The target is the yeast cell wall synthesis Kre9/Knh1-like N-terminal domain-containing protein from Fomitopsidaceae.

Target sequence: MKVTRSVLLAFVAAASALVLDAPNNWHANERVTERWQEQNGDPAQFGLQLAAANNNNKNNNRNWDVANNVRTANEQVSFQVPNVPAGRYFLRAVDTNNQNKVYAQTARFDIASGNSN

Starting minibinder: QEEKITEEQRERLRRQFEEIFKKADEGDVEEAKRLLEETLREVNGLSSALLKLYNEYFDRVEEKLAAQ

Backbone model:
């Protein structure tokens, strides 16, 4: 299988974006570990936010600061998923001094309630 | 105020989302999701304004998918 689409080979190689792992199988209130790969040019630290997707209020006023002052070189951080409704979310790595500056985000993923099903 | 997005970037994102909407309309949810991830990889790290526009388009795709 040839993997020649623009995403994998040509256009992202020089980006200064952290490569944040997409969360999988998260539940509200669960303790989780998020991992990433540091890239050349990444900031020394960042804030990690959970953002709600596809809700009635689409102006990022449903963001949770899940980790502050995360050291990029650690390539992982652990935290408790906030008590959020089951739904669609993504993570954002933001500048410590300016949360409007987003270094990277994940693809969207599901968070289930703390009750299985 | 939003950061600047070039006309080229805006037009490219619009075209990518046209294809994504088409796949969603056809009921090809897996391909629509794959294209969303590819598009994210292209715009990730470029600018916060472009990511914001990406997320606005993505919200519309998910509303369409959920409304079936």
């Amino acid at each position: 299988m040839k993997v020649t689409r623009s995403v994998l080979l040509a256009f992202v190689a020089a980006a200064s974006a952290l490569v944040l792992d997409a969360p999988n199988n998260w539940h509200a209130n669960e303790r989780v570990t998020e991992r990433w790969q540091e890239q050349n040019g990444d900031p020394a630290q960042f804030g990690l936010q959970l953002a709600a997707a596809n809700n009635n209020n689409k102006n990022n006023n449903r963001n949770w600061d899940v980790a502050n002052n995360v050291r990029t070189a650690n390539e992982q951080v652990s935290f408790q998923v906030p008590n959020v409704p089951a739904g669609r979310y993504f993570l954002r790595a933001v500048d410590t001094n300016n949360q409007n500056k987003v270094y990277a985000q994940t693809a969207r993923f599901d968070i289930a309630s703390g009750n299985s099903n | 105020q939003e950061e600047k997005i070039t006309e080229e970037q805006r037009e490219r994102l619009r075209r990518q989302f046209e294809e994504i909407f088409k796949k969603a309309d056809e009921g090809d949810v897996e391909e629509a999701k794959r294209l969303l991830e590819e598009t994210l990889r292209e715009v990730n790290g470029l600018s916060s304004a472009l990511l914001k526009l990406y997320n606005e388009y993505f919200d519309r795709v998910e509303e369409k998918l959920a409304a079936q």

All structures and outcomes here are computed predictions, and none has been confirmed by experiment.

## Candidate 1

Problem: Binder Ser48 hydrogen-bonds to the backbone of target Asn100 and Val102, Tyr54 grazes target Gln105, and Arg41 has no steady partner. What do p.Arg41Lys, p.Ser48Gln and p.Tyr54Phe do together?

Solution: They are predicted to diminish binding, so the starting design remains the template for further mutations. The binder shifts, and its Gln48 rests against target Asn100 and Lys101, keeping only the bond to Asn100. A short serine may fit this loop better.

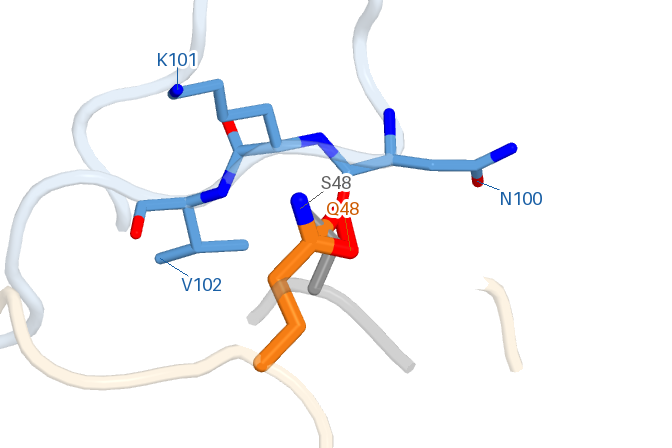
Mutation p.Ser48Gln beside target Asn100, Lys101 and Val102, with the old side chain gray, the new one orange and target residues blue. These views use one predicted model apiece and draw its polar contacts as dashes; the text counts only contacts that most of the models share.

## Candidate 2

Problem: Binder Asp59 and Glu62 form salt bridges with target Arg108, and also meet target Asn54 and Arg88, respectively. Binder Arg12 and Glu63 lack steady contacts. How do p.Arg12Thr, p.Asp59Pro, p.Glu62Leu and p.Glu63Lys fare?

Solution: The candidate comes out far behind in the prediction and cannot be placed reliably. Plausibly, it suffers from losing both bridging acids and from proline's tendency to break a helix.

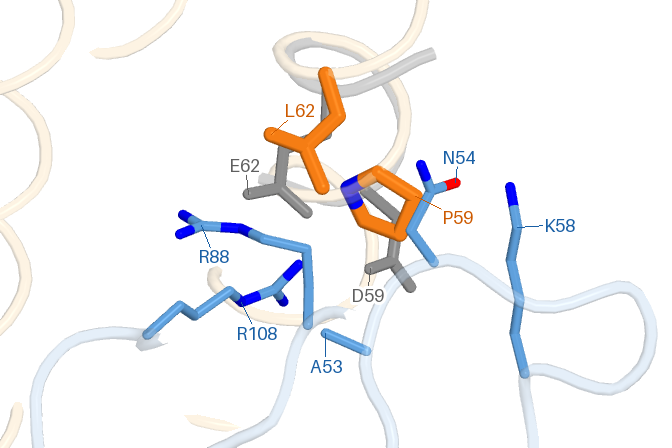
Mutations p.Glu62Leu and p.Asp59Pro, overlaid on the template's pose near target Asn54, Arg88 and Arg108.

## Candidate 3

Problem: Binder Phe58 lies against target Arg108, one of the two arginines that binder Glu62 bridges. What follows from p.Phe58Pro and p.Glu62Asp, plus p.Arg41Met at a position without steady contact?

Solution: Predicted binding diminishes sharply, and no dependable complex emerges. Proline may distort the binder's third helix, though its effect is not isolated.

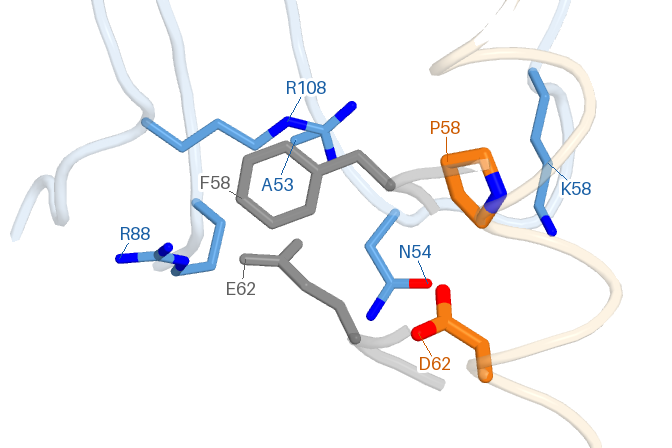
Mutations p.Glu62Asp and p.Phe58Pro, overlaid near target Arg88 and Arg108.

## Candidate 4

Problem: Binder Leu40 nestles against target Gln105, Thr106 and Ala107, while Ser48 bonds to target backbone and Phe58 meets target Arg108. What happens with p.Leu40Ser, p.Ser48Leu and p.Phe58Trp?

Solution: This combination falls far behind in the prediction, leaving its placement uncertain. Likely costs are the loss of leucine's nonpolar surface at 40 and serine's hydroxyl at 48.

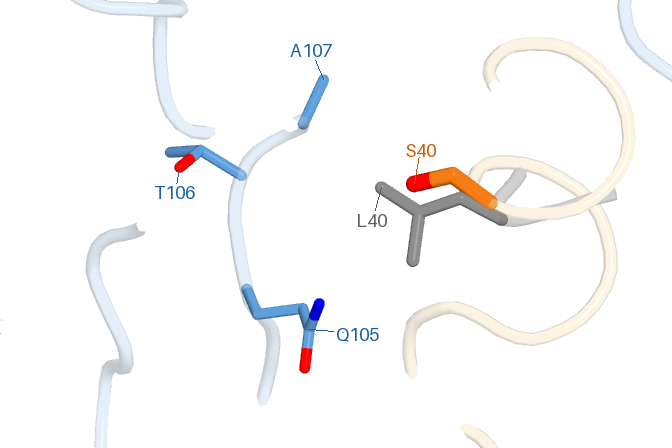
Mutation p.Leu40Ser, overlaid beside target Gln105, Thr106 and Ala107.

## Candidate 5

Problem: Binder Arg12 and Leu46 have no steady partners, and Glu42 only brushes target Ser6. What do p.Arg12Val, p.Glu42Gly and p.Leu46Gln change?

Solution: They are predicted to boost binding, and the candidate becomes the template. In a shifted pose, binder Val12, Val43 and Gln46 gather against target Phe11, which Gly42 grazes. Val12 also meets target Val7, and Gln46 bonds to the backbone of target Phe11. Covering this nonpolar patch may explain the gain.

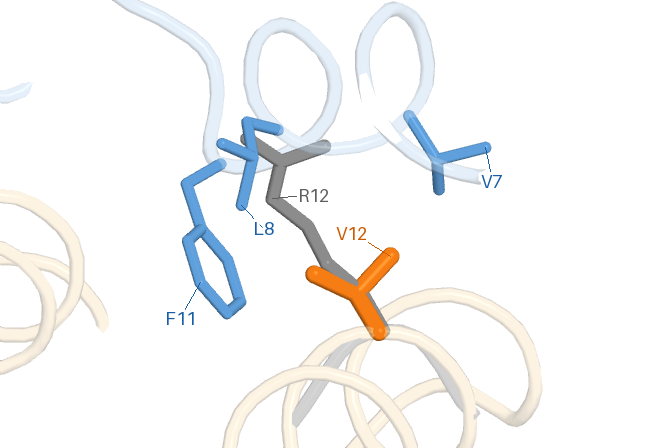
Mutation p.Arg12Val near target Val7, Leu8 and Phe11, with the old binder overlaid on the new pose.

## Candidate 6

Problem: Binder Leu40 covers target residues 105 to 107, while binder Phe58 and Asp59 engage target Arg108. How does the template respond to p.Leu40Tyr, p.Phe58Trp and p.Asp59Asn?

Solution: Binding is predicted to diminish greatly, with no trustworthy pose. Two larger rings may crowd the interface, and asparagine lacks the charge for a salt bridge.

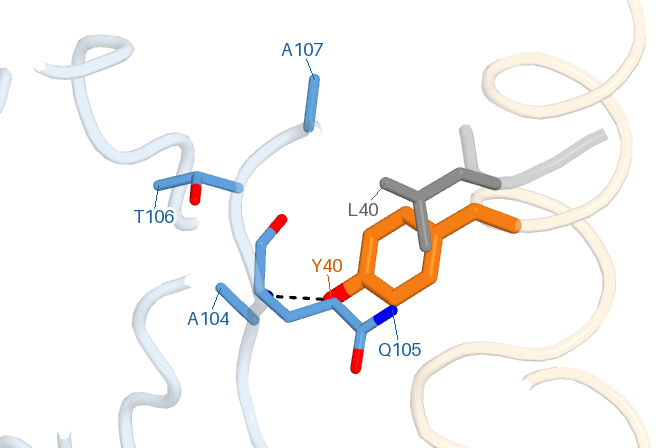
Mutation p.Leu40Tyr beside target Ala104 through Ala107.

## Candidate 7

Problem: Binder Glu8 skims target Ala10, Leu40 sits on target residues 105 to 107, and Phe58 on target Arg108. Where do p.Glu8Asn, p.Leu40Lys and p.Phe58Tyr leave the candidate?

Solution: It lands far behind in the prediction, its contacts unresolved. Burying a lysine's charge where leucine sat is one plausible cost.

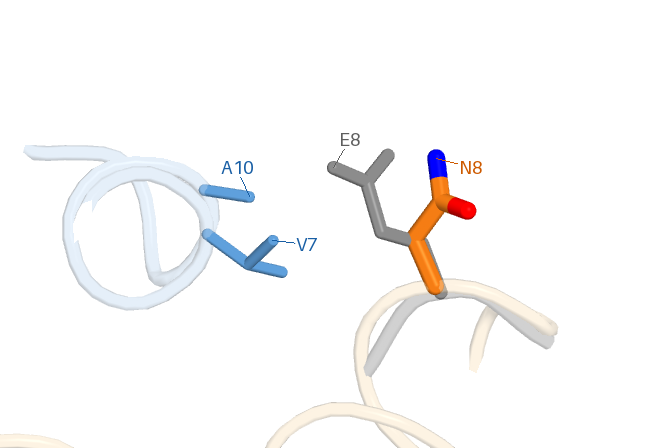
Mutation p.Glu8Asn, overlaid near target Val7 and Ala10.

## Candidate 8

Problem: Binder Val12 and Gln46 contact target Phe11. Asn44, in a binder loop, touches target Ala104 and bonds to the backbone of target Gln105. What comes of p.Val12Ser, p.Asn44Gly and p.Gln46Ser?

Solution: The trio is predicted to diminish binding severely, and no reliable arrangement appears. All three side chains shrink, and glycine may both remove an anchor and loosen the loop.

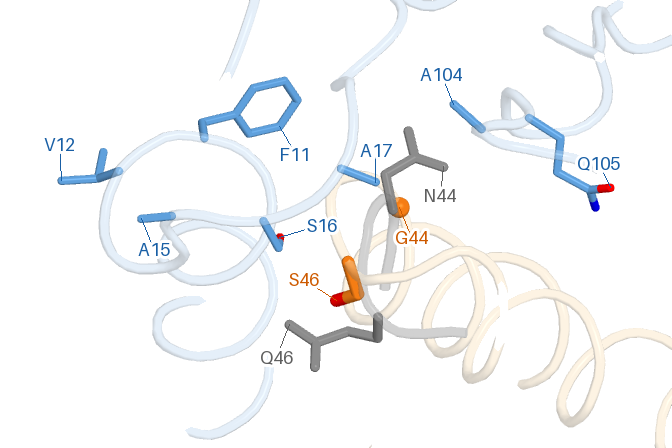
Mutations p.Asn44Gly and p.Gln46Ser with target Phe11, Ala104 and Gln105.

## Candidate 9

Problem: Binder Val12 and Gln46 still lean on target Phe11, and Phe58 on target Arg108. What is the effect of p.Val12Arg, p.Gln46Lys and p.Phe58Glu?

Solution: The candidate comes out ahead in the prediction and takes over as template. The pose shifts, and binder positions 12, 43 and 46 release target Phe11, so that patch appears dispensable. Binder Glu58 lies along target Arg108 and adds a salt bridge, which may contribute to the gain.

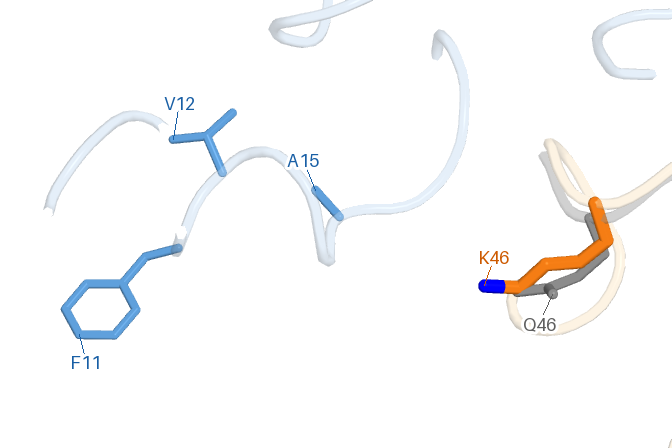
Mutation p.Gln46Lys near target Phe11, Val12 and Ala15.

## Candidate 10

Problem: Binder Leu40 and Asn44 together hold target residues 104 to 107, and Glu58 pairs with target Arg108. What do p.Leu40Phe, p.Asn44Ala and p.Glu58Tyr bring?

Solution: They put the candidate far behind in the prediction. Binder Phe40 moves to target residues 102 to 105, Ala44 loses its hydrogen bond, and Tyr58 keeps only the packing. Binder Gly45 and Ser48 also lose their bonds to target backbone, although Arg41 gains one. The bulkier ring and missing asparagine may push the binder out of register.

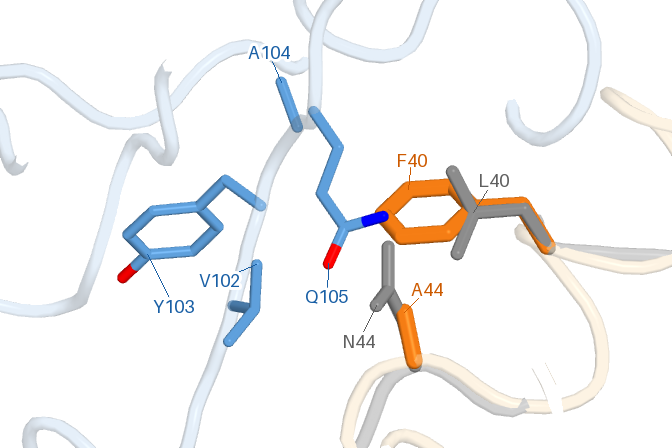
Mutations p.Leu40Phe and p.Asn44Ala by target Val102 through Gln105, with the old binder overlaid on the new pose.

## Candidate 11

Problem: Binder Ser48 bonds to target Asn100 and Val102, Tyr54 grazes target Gln105, Glu58 bridges to target Arg108, and Glu56 has no steady partner. How do p.Ser48Gln, p.Tyr54Phe, p.Glu56Lys and p.Glu58Gln perform?

Solution: Predicted binding diminishes steeply. Binder Gln48 retains only target Val102, and Gln58 touches target Arg108 without a salt bridge. These modest contact changes do not fully explain so large a drop.

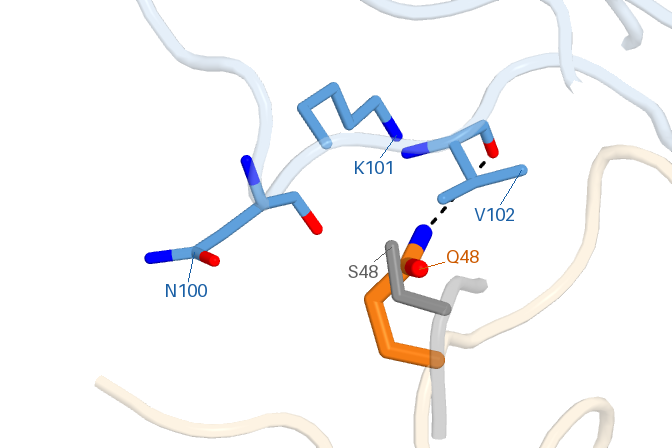
Mutation p.Ser48Gln with target Asn100, Lys101 and Val102.

## Candidate 12

Problem: Binder Asn55 hydrogen-bonds to target Gln105 and Arg108, Ser48 holds target backbone, and Glu3 brushes target Lys101. What results from p.Glu3Thr, p.Ser48Trp and p.Asn55Trp?

Solution: In the prediction, the candidate comes out far behind and finds no convincing pose. Tryptophan is probably too bulky for sites where small polar residues approach the target closely.

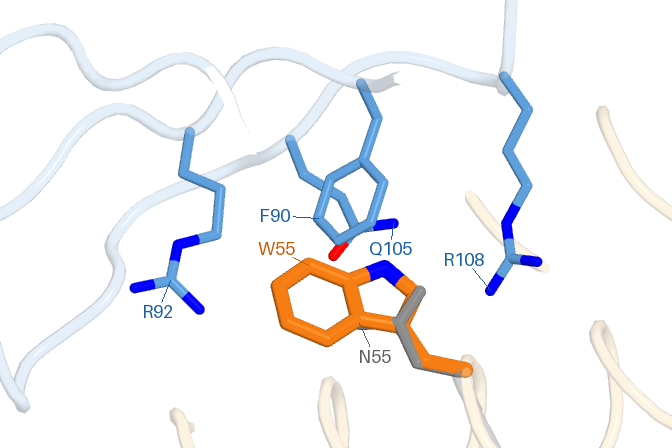
Mutation p.Asn55Trp, overlaid among target Phe90, Gln105 and Arg108.

## Candidate 13

Problem: Binder Asn44 and Asn55 both bond to target Gln105, while binder Arg41 makes no lasting contact. What happens under p.Arg41Leu, p.Asn44Asp and p.Asn55Ser?

Solution: These mutations are predicted to diminish binding greatly, and the binder's placement is unclear. Aspartate's side chain cannot donate a hydrogen bond as asparagine's does, and serine may be too short to reach its partner.

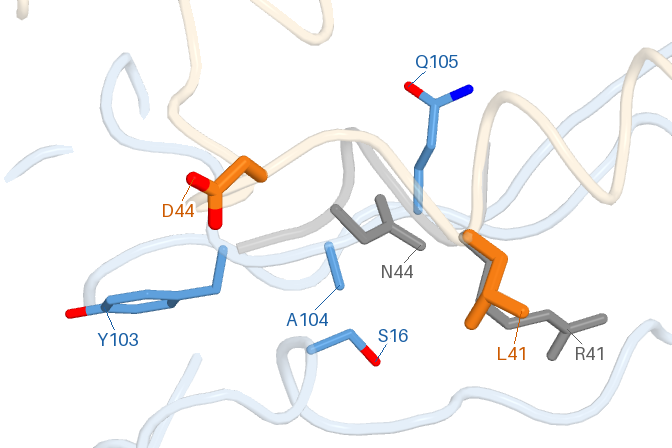
Mutations p.Asn44Asp and p.Arg41Leu, overlaid near target Tyr103, Ala104 and Gln105.

## Candidate 14

Problem: Binder Glu58 both lies against target Arg108 and pairs with its charge. Binder Gln1, Glu8 and Lys46 lack steady contacts. How do p.Gln1Ser, p.Glu8Ala, p.Lys46Gln and p.Glu58Val fare?

Solution: A boost in binding is predicted, and all four enter the template. Binder Val58 still rests on target Arg108, so the salt bridge here seems optional; the other three remain without steady partners. Binder Asn55 gains packing with target Phe90, and Glu62 with target Arg108, suggesting that the third helix sits more snugly.

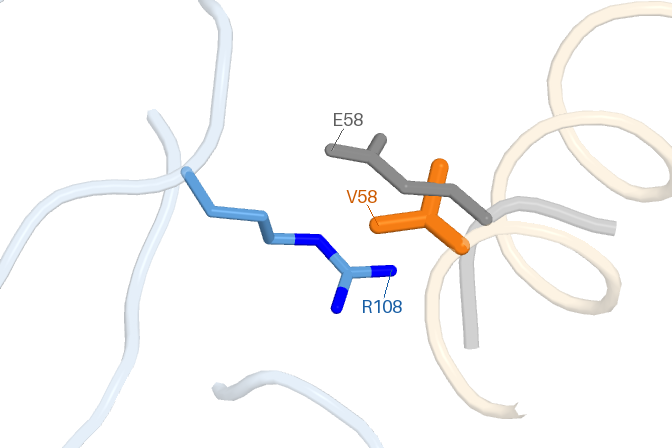
Mutation p.Glu58Val beside target Arg108.

## Candidate 15

Problem: Binder Leu40 covers target residues 105 to 107, and Leu51 meets target Val102 and Gln105. Binder Tyr54 and Glu63 graze target Gln105 and Asn55, respectively. What about p.Leu40Val, p.Leu51His, p.Tyr54Asp and p.Glu63Gly?

Solution: The prediction puts this candidate far behind. In a shifted pose, binder Val40 keeps only target Ala107 and His51 only target Val102, to which Ser48 loses its bond. Binder Arg41 picks up target Val19, but that probably cannot offset thinner packing around target Gln105.

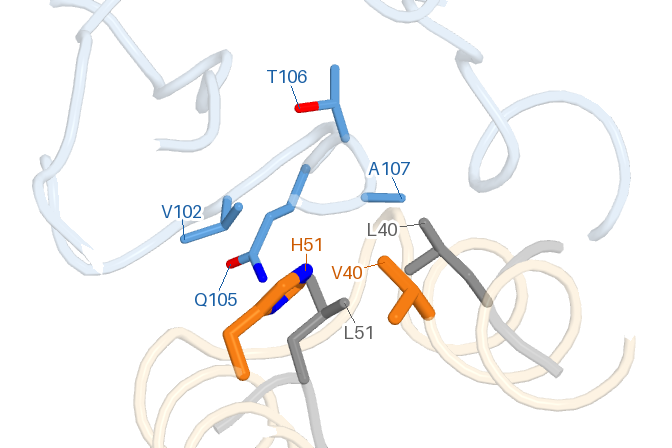
Mutations p.Leu40Val and p.Leu51His with target Val102 and Gln105 through Ala107.

## Candidate 16

Problem: Binder Val58 and Asp59 engage target Arg108 through packing and charge, while Tyr54 skims target Gln105. What do p.Tyr54Phe, p.Val58Arg and p.Asp59Glu do?

Solution: They are predicted to diminish binding drastically, leaving no credible complex. The new arginine may repel target Arg108, and the longer acid may align poorly with it.

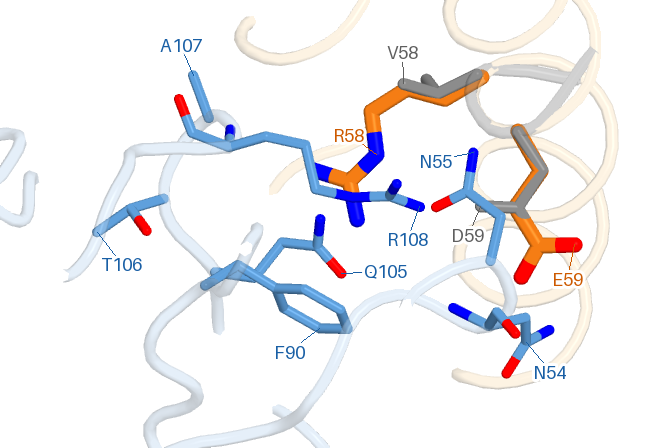
Mutations p.Val58Arg and p.Asp59Glu, overlaid near target Asn54, Phe90 and Arg108.

## Candidate 17

Problem: Binder Glu37 brushes target Ala107, Leu40 covers target residues 105 to 107, Val58 meets target Arg108, and Glu62 bridges target Arg88 and Arg108. Where do p.Glu37Asn, p.Leu40Ile, p.Val58Thr and p.Glu62Asp lead?

Solution: The candidate comes out behind in the prediction. The mutated residues keep their partners, and binder Lys33 and Arg41 gain contacts with target Asp110 and Val19. However, binder Asp62 lacks glutamate's packing, and Gly45 and Ser48 lose their bonds to target backbone, which may outweigh the gains.

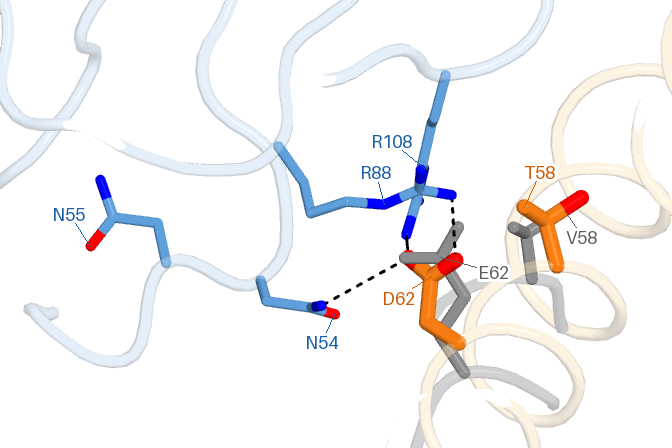
Mutations p.Glu62Asp and p.Val58Thr beside target Arg88 and Arg108.

## Candidate 18

Problem: Binder Asn55, Val58 and Glu62 all contact target Arg108, and Glu37 lightly touches target Ala107. What follows from p.Glu37Gly, p.Asn55Lys, p.Val58His and p.Glu62Asp?

Solution: Predicted binding is greatly diminished, and the pose is too uncertain to read. Lysine may disrupt asparagine's hydrogen bonds while bringing positive charge close to target Arg108.

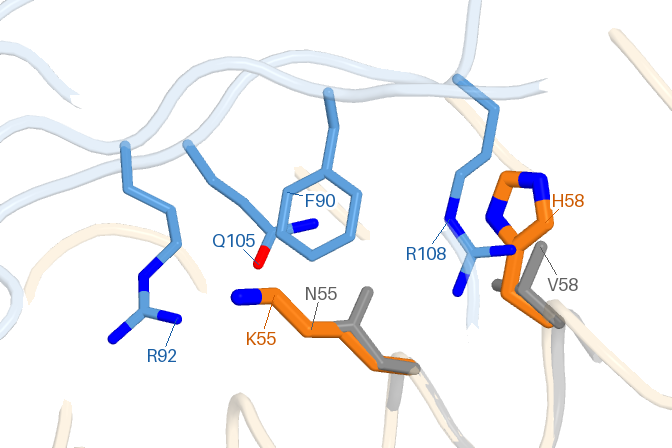
Mutations p.Asn55Lys and p.Val58His, overlaid among target Phe90, Gln105 and Arg108.

## Candidate 19

Problem: Binder Asn55 rests on target Phe90 and bonds to target Gln105 and Arg108. Binder Gln16 and Gly42 have no steady partners. How do p.Gln16Leu, p.Gly42Glu and p.Asn55Asp compare with the template?

Solution: They come out behind in the prediction. Binder Asp55 gains a salt bridge with target Arg108 but leaves target Phe90, while binder Gln9, Glu42, Gln46 and Leu50 settle against target Phe11. The contacts give no clear explanation, though a neutral amide may suit position 55 better.

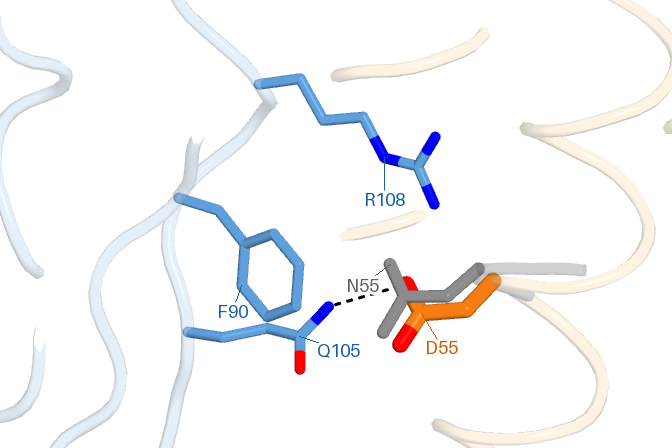
Mutation p.Asn55Asp with target Phe90, Gln105 and Arg108.

## What the predictions favor

Candidate 14 is the best design overall, far ahead of the start in the prediction. It carries p.Gln1Ser, p.Glu8Ala, p.Glu42Gly, p.Leu46Gln and p.Phe58Val.

Final sequence: SEEKITEAQRERLRRQFEEIFKKADEGDVEEAKRLLEETLRGVNGQSSALLKLYNEYVDRVEEKLAAQ

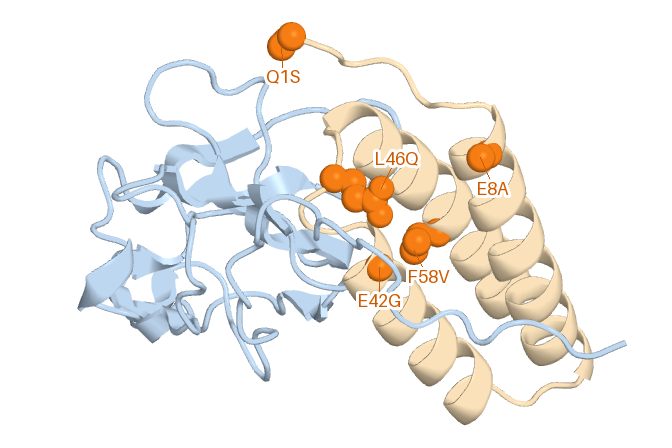
The final complex, with the target pale blue, the binder pale orange and side chains that differ from the start as orange spheres.

Because every candidate combines mutations, preferences at single positions are inferences. Along target residues 100 to 107, the predictions favor leucines at binder positions 40 and 51 for packing, with small residues between them that hydrogen-bond to target backbone: Asn44 to target Gln105, Gly45 to target Tyr103, and Ser48 to target Asn100 and Val102.

Around target Arg108, they favor the binder's neutral Asn55, which also reaches target Phe90 and Gln105, a compact valine at 58, where glutamate also serves, and the acids Asp59 and Glu62. The latter pairs with target Arg88 as well.

The predictions argue for avoiding proline in the binder's third helix, positive charge at 55 or 58, bulky replacements at 40, 48 or 55, and changes that sacrifice the bonds to target backbone. Extra contacts at the margins, such as those with target Phe11, appear to be no substitute for this core.